# Side-chain replacements in a minibinder against a Bacteroidota RNA-binding protein

The target is an RNA-binding protein from Bacteroidota, or possibly one domain of it.

Target sequence: MLNFIRVRRSNEQDIGEVLKDFFKAFKIDGKVNEIRIKEVWEEVMGKTMARYTSDVRLHNGQLKVFINSAPLKHELTYNKDVIIQRINEAFGEEIVNKLIIH

Starting minibinder, 93 residues: SPDAGATKAEVKAARKEAKELIKEVKKLFKLLMKSEKEKIKKEARKLYKSFKKEAKANLKLMKKDPSAVKKAFEKIEELVARDDLRLLRLLNQ

This is the structural model for those sequences.
């Protein structure tokens, strides 16, 4: 276990690769994606939408957003596919396949 | 808590910030007006005209009634979020 890490650390050009591989695997971890998904939601949707978003949750490819505005919930339903596409683009991978609006 | 209305400086700052938010919707509207599809441009004009009317009413309310500044600003935030989505839908047609 530690031997693989030490071998990688002896090659300074490979240290960046080891850290990148670790973060890539950890990025797929649901906890990292869940923390980042709140940031990505605001980045994609803007601060005004974030103002009306009380929570954002990502589980098993399902993105749940909790919205404090009936007019905004209504408008979100007409843009689901575009929103999913833009969020996945911001993540750099296809981690969301369904958007649920609460 | 004390129920004091917004100061003149706070009203000025709130209106400035609200105008910056409104500008974001205007940018989307201008992009839609470059569309070759007349139906898209016509719908964009209709949505933007309604948005401007509602946004202007709330900007005026901030100036007229300092005690309503927070509520009027929050309404503008909601309008901006709503109309960004409405105009984005037209962009994707």
């Amino acid at each position: 276990m530690l031997n693989f890490i030490r071998v990688r650390r002896s090659n300074e050009q490979d240290i960046g690769e080891v850290l990148k591989d670790f973060f890539k695997a950890f990025k797929i971890d649901g906890k990292v994606n869940e923390i980042r998904i709140k940031e990505v939601w605001e980045e994609v949707m803007g601060k005004t939408m974030a103002r009306y978003t009380s929570d954002v949750r990502l589980h098993n490819g399902q993105l749940k957003v909790f919205i404090n505005s009936a007019p905004l919930k209504h408008e979100l339903t007409y843009n689901k596919d575009v929103i999913i596409q833009r969020i996945n683009e911001a993540f750099g991978e296809e981690i969301v396949n369904k958007l649920i609006i609460h | 808590s004390p129920d004091a209305g917004a100061t003149k400086a706070e009203v000025k700052a709130a209106r400035k910030e609200a105008k910056e938010l409104i500008k974001e919707v205007k940018k989307l509207f201008k992009l839609l007006m470059k569309s070759e599809k007349e139906k898209i441009k016509k719908e964009a004009r209709k949505l933007y005209k309604s948005f401007k009317k509602e946004a202007k009413a709330n900007l005026k309310l901030m100036k007229k009634d300092p005690s309503a500044v927070k509520k009027a600003f929050e309404k503008i935030e909601e309008l901006v979020a709503r109309d960004d989505l409405r105009l984005l839908r037209l962009l994707n047609q």

The site is mostly helical. The target's M45, M49, Y52, L72 and L76 offer hydrophobic surface, accompanied by polar T48 and N79 and charged R51, E75 and R86. The binder meets it mainly through helix 3, with help from helix 1.

All structures here are computer models, and every effect on binding is predicted from them rather than measured. Each mutant is built from, and compared with, the best design so far, called the reference.

## L21F

L21F comes out behind in the prediction. The binder's L21, in helix 1, rests against target T48, whereas the phenylalanine mutant has no reliable bound model. The ring may be too bulky there.

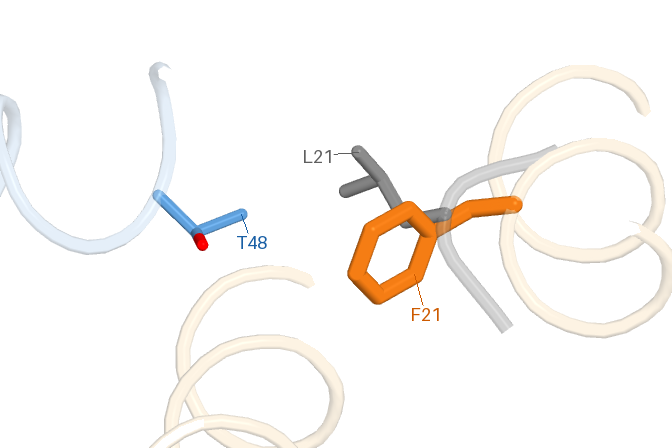
L21F near target T48, overlaid on the reference pose, with the old side chain gray, the new one orange and the target blue. Throughout, dashed lines are the polar contacts of just the one model drawn; a bond that most other predictions lack is treated as absent in the text.

## E74Y and E78P

With E74Y and E78P in helix 3, predicted binding is weaker. Binder E74 has a backbone hydrogen bond with target Y52, while E78 touches target Y52 and L72 and hydrogen-bonds to S69. The mutant's placement is uncertain. Proline tends to disrupt helices, but either replacement could be responsible.

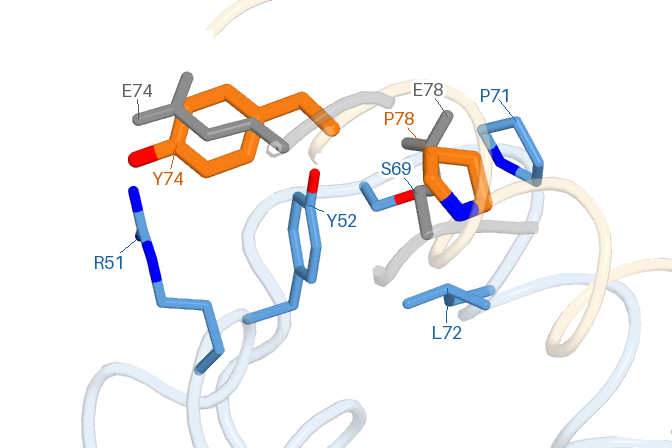
E74Y and E78P overlaid on the reference pose, near target Y52, S69 and L72.

## L21H

L21H underperforms in silico. No dependable pose shows what becomes of leucine's contact with target T48. Histidine and phenylalanine differ in polarity but are both flat rings, so shape may be their shared problem.

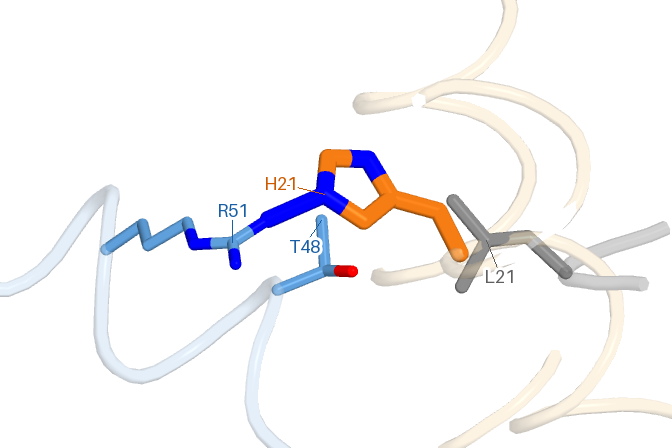
L21H with target T48 and R51.

## L21R and L85A

Together, L21R and L85A are predicted to impair binding. Binder L21 meets target T48, and L85, in helix 3, lies against target M49, E75 and L76. The mutant cannot be placed reliably; added charge at one position and lost hydrophobic bulk at the other are both plausible costs.

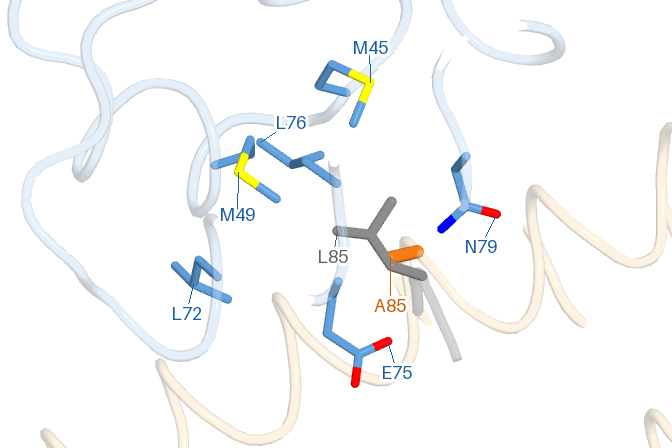
L85A with target M49, E75 and L76.

## E77R and N92Y

The mutant carrying E77R and N92Y falls behind in the prediction. In helix 3, binder E77 contacts target T48 and forms a salt bridge with R51, while N92 only grazes target V82. Arginine might repel R51, but the new pose is uncertain and tyrosine's share is unknown.

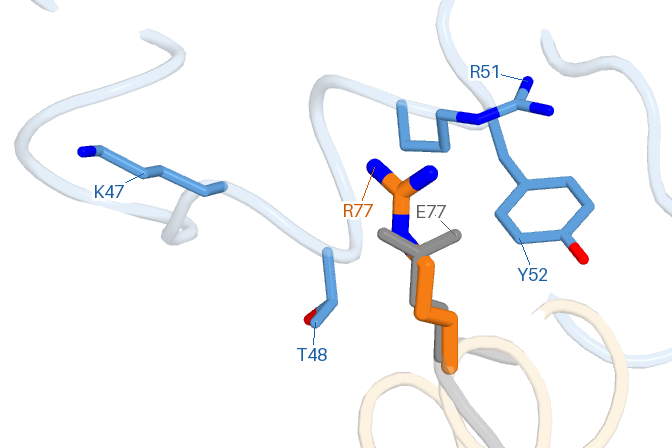
E77R overlaid on the reference pose, near target T48 and R51.

## E77P and A81V

E77P with A81V gives weaker predicted binding. Proline removes the charge that pairs with target R51 and may distort helix 3. Binder A81 nestles against target T48, M49 and L72, where valine may lack room. Without a trustworthy pose, both explanations remain guesses.

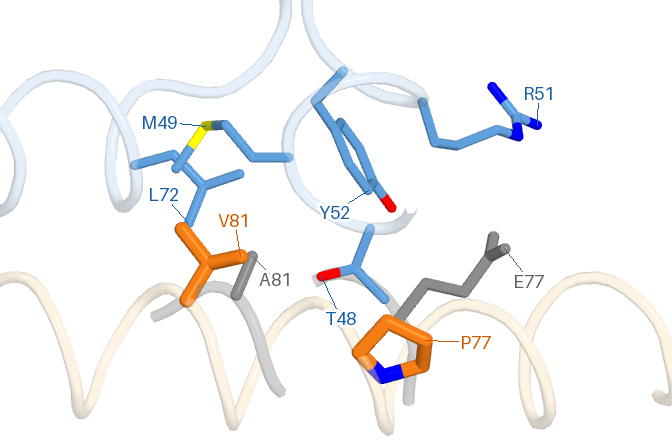
E77P and A81V overlaid on the reference pose, near target T48, M49, R51 and L72.

## R82M

In silico, R82M underperforms the reference. Binder R82, in helix 3, lies against target E75, and the mutant has no well-defined placement. Methionine keeps a long side chain but drops the positive charge, which probably suits this acidic neighbor.

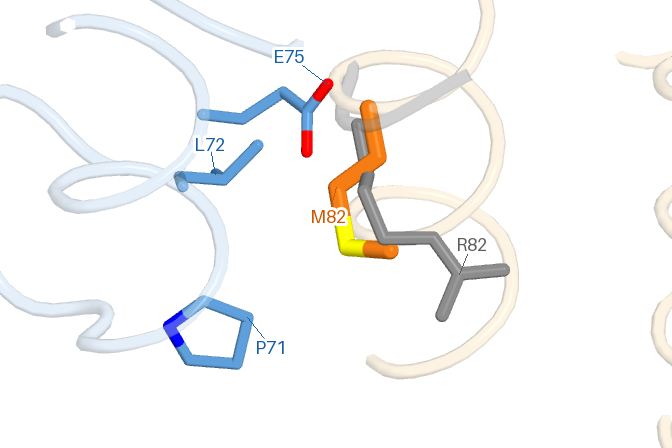
R82M with target P71, L72 and E75.

## E78M and L88M

E78M and L88M, both in helix 3, come out far ahead in the prediction. Binder M78 gives up glutamate's hydrogen bond to target S69, keeps the contacts with Y52 and L72, and adds a backbone hydrogen bond with Y52. Where binder L88 only brushed target N79 and R86, M88 settles against target V82 and R86.

Elsewhere, binder E17 gains a salt bridge with target R51, A81 reaches target Y52, and R89 hydrogen-bonds to target N79, although E77 loses its packing against target T48 and R51. Removing a charge from hydrophobic surroundings and lengthening residue 88 could both help. This mutant becomes the reference.

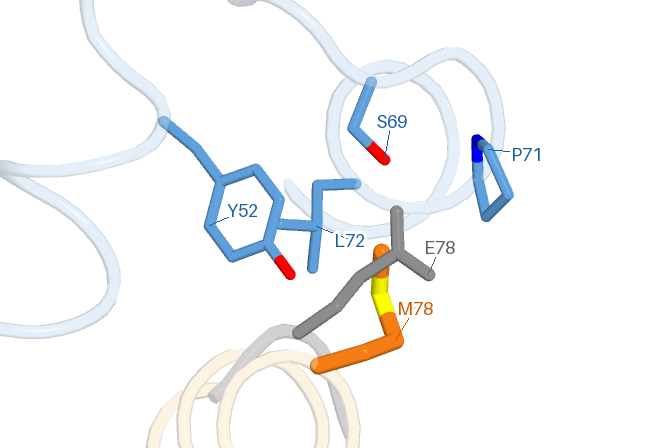
E78M with target Y52, S69, P71 and L72.

## M78F

Predicted binding is stronger with M78F. The residue keeps its backbone hydrogen bond with target Y52 and its contact with L72, and now packs against target P71 instead of Y52. Binder M88 also gains target M45. The broad ring probably covers the nonpolar proline and leucine well. F78 is carried forward.

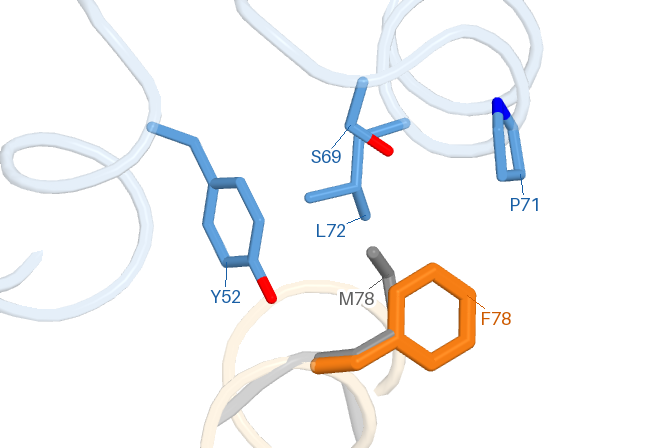
M78F with target Y52, P71 and L72.

## T7S and V80I

Combining T7S and V80I makes predicted binding much weaker. Binder residue 7, in a loop, has no consistent target contact in either form. In helix 3, V80 sits against target T48, but I80 only skims target T48 and L2, and binder L21 loses T48 too. The extra carbon may push the binder out of position, though an indirect effect of T7S cannot be excluded.

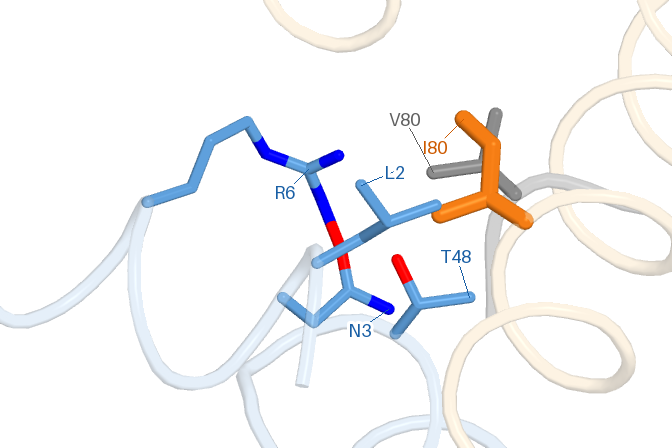
V80I near target L2 and T48, with the reference binder overlaid on the mutant's pose.

## D84R and R89V

The pair D84R and R89V outperforms the reference in silico. In helix 3, binder D84 hardly reached target M45 and T48. R84 hydrogen-bonds to the backbone of target V44 and M45 and lies along M45 and G46, where a helix ends. Exposed carbonyl oxygens at such an end generally suit arginine.

Binder V89 still touches target N79, but gives up arginine's hydrogen bond to it, the salt bridge with target E75 and the contact with target Y78. Binder L85 trades target M49 and N79 for I83, while A81 gains target M49 and M88 gains target R86. Both replacements enter the reference, their separate contributions unknown.

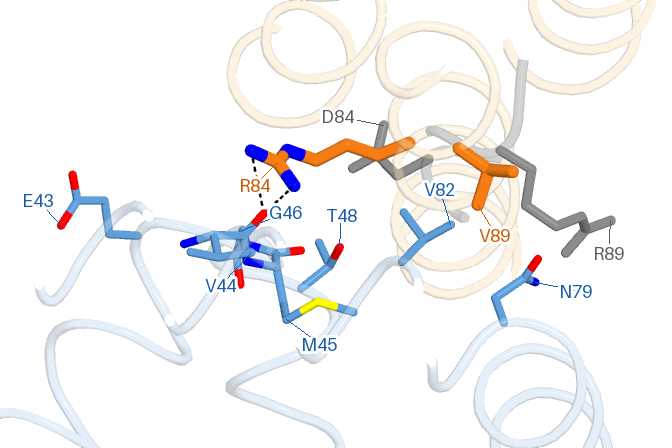
D84R and R89V with target V44, M45, G46 and N79.

## E77W and R84V

E77W with R84V comes out far behind in the prediction. Tryptophan cannot form glutamate's salt bridge with target R51, and valine's side chain cannot hydrogen-bond to the backbone of target V44 and M45. Losing both polar anchors may explain why no convincing pose emerges.

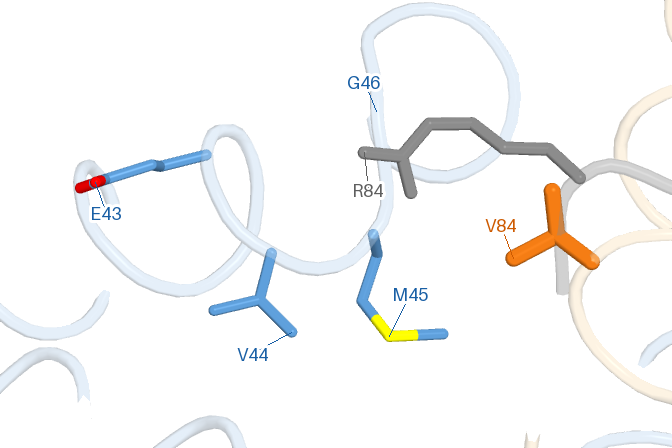
R84V overlaid on the reference pose, near target V44, M45 and G46.

## E17K and E77L

The replacements E17K and E77L are predicted to impair binding. Both glutamates, from binder helices 1 and 3, form salt bridges with target R51. K17 makes no lasting contact, and L77 lies against target R51 and Y52 without pairing charges. Nonpolar contact seems a poor substitute for acids around this arginine.

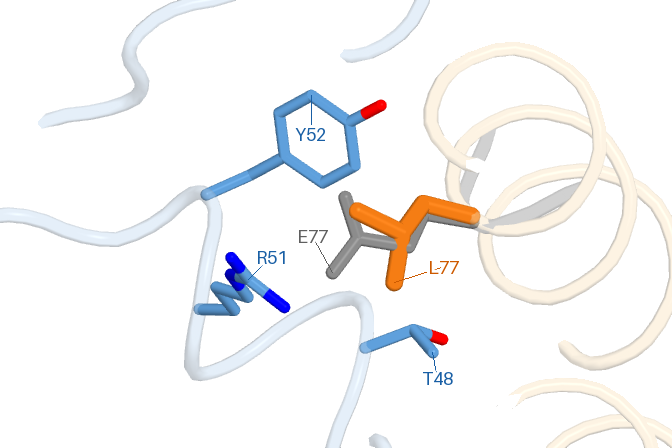
E77L with target T48, R51 and Y52.

## R82Y and R86H

R82Y and R86H leave predicted binding about the same. Binder Y82 keeps the contact with target E75 and adds L72, while H86, a turn along helix 3, replaces a salt bridge to E75 with a hydrogen bond. Gains and losses may cancel, and charge at binder position 82 appears dispensable in this setting. The reference is unchanged.

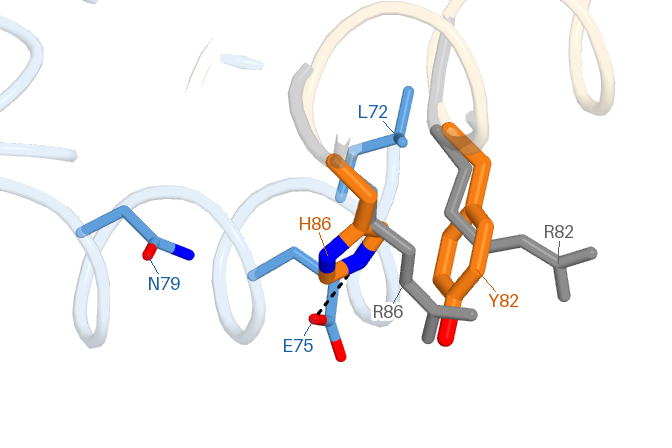
R82Y and R86H with target L72, E75 and N79.

## V89K

V89K underperforms in silico. Valine sits against target N79, whereas lysine makes only glancing contact with target Y78, N79 and V82. Binder L85 gains target M45, apparently without compensating. A compact side chain may fit here more readily than a long, flexible one.

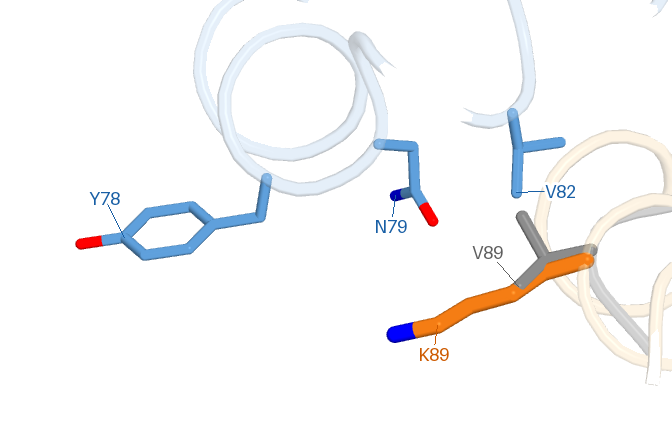
V89K with target Y78, N79 and V82.

## M88Y

With M88Y, predicted binding is weaker. Methionine contacts target V44, M45 and R86, and tyrosine loses M45. Binder E24 also loses its packing against target K47 and its hydrogen bond to that residue's backbone. The rigid ring may follow this surface less well and shift the binder.

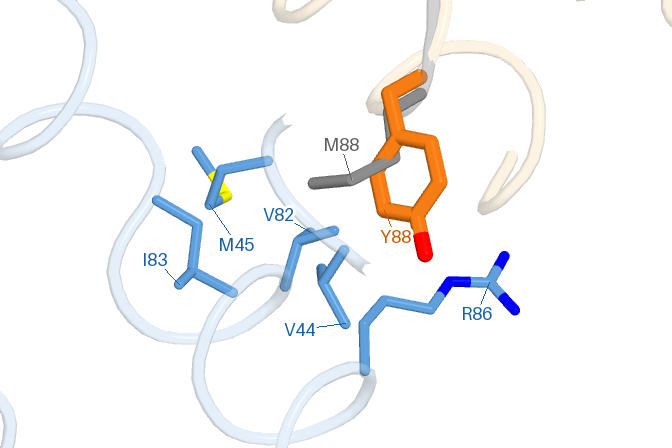
M88Y with target V44, M45 and R86.

## E74K

E74K comes out roughly level in the prediction. Glutamate and lysine alike only graze target Y52, which probably explains why reversing the charge matters so little. The reference keeps E74.

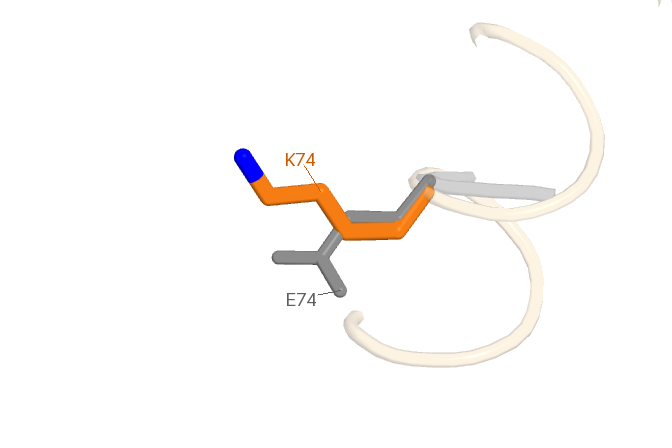
E74K, with no target residue close enough to draw.

## The resulting design

The best design carries E78F, D84R, L88M and R89V. It comes out far ahead of the start in the prediction, with a confidently modelled interface.

Final sequence: SPDAGATKAEVKAARKEAKELIKEVKKLFKLLMKSEKEKIKKEARKLYKSFKKEAKANLKLMKKDPSAVKKAFEKIEFLVARDRLRLMVLLNQ

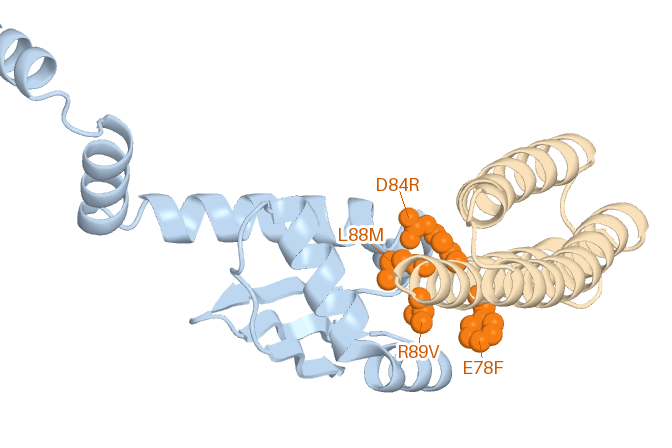
The final complex, with the target pale blue, the binder pale orange and side chains that differ from the start as orange spheres.

## What this target wants from a binder

The predictions favor a hydrophobic face on binder helix 3: aromatic F78 against target P71 and L72, small A81 against target T48, M49, Y52 and L72, L85 against target E75, L76 and I83, and flexible M88 against target V44, M45 and R86. Modest aliphatic side chains suit binder positions 21 and 80 at target T48, and position 89 at target N79.

Around that face, they favor acids at binder positions 17 and 77 for target R51, arginine at 84 for the backbone of target V44 and M45, and a hydrogen-bond donor at 86 for target E75. Binder E24 and N92 add hydrogen bonds, to target K47 and to target Q85 and R86 respectively.

Single replacements argue against rings at binder position 21, methionine at 82, tyrosine at 88 and lysine at 89. Paired replacements suggest, less directly, avoiding proline in helix 3, extra bulk at 80 or 81, a truncated side chain at 85, and removal of the charged anchors at 17, 77 and 84.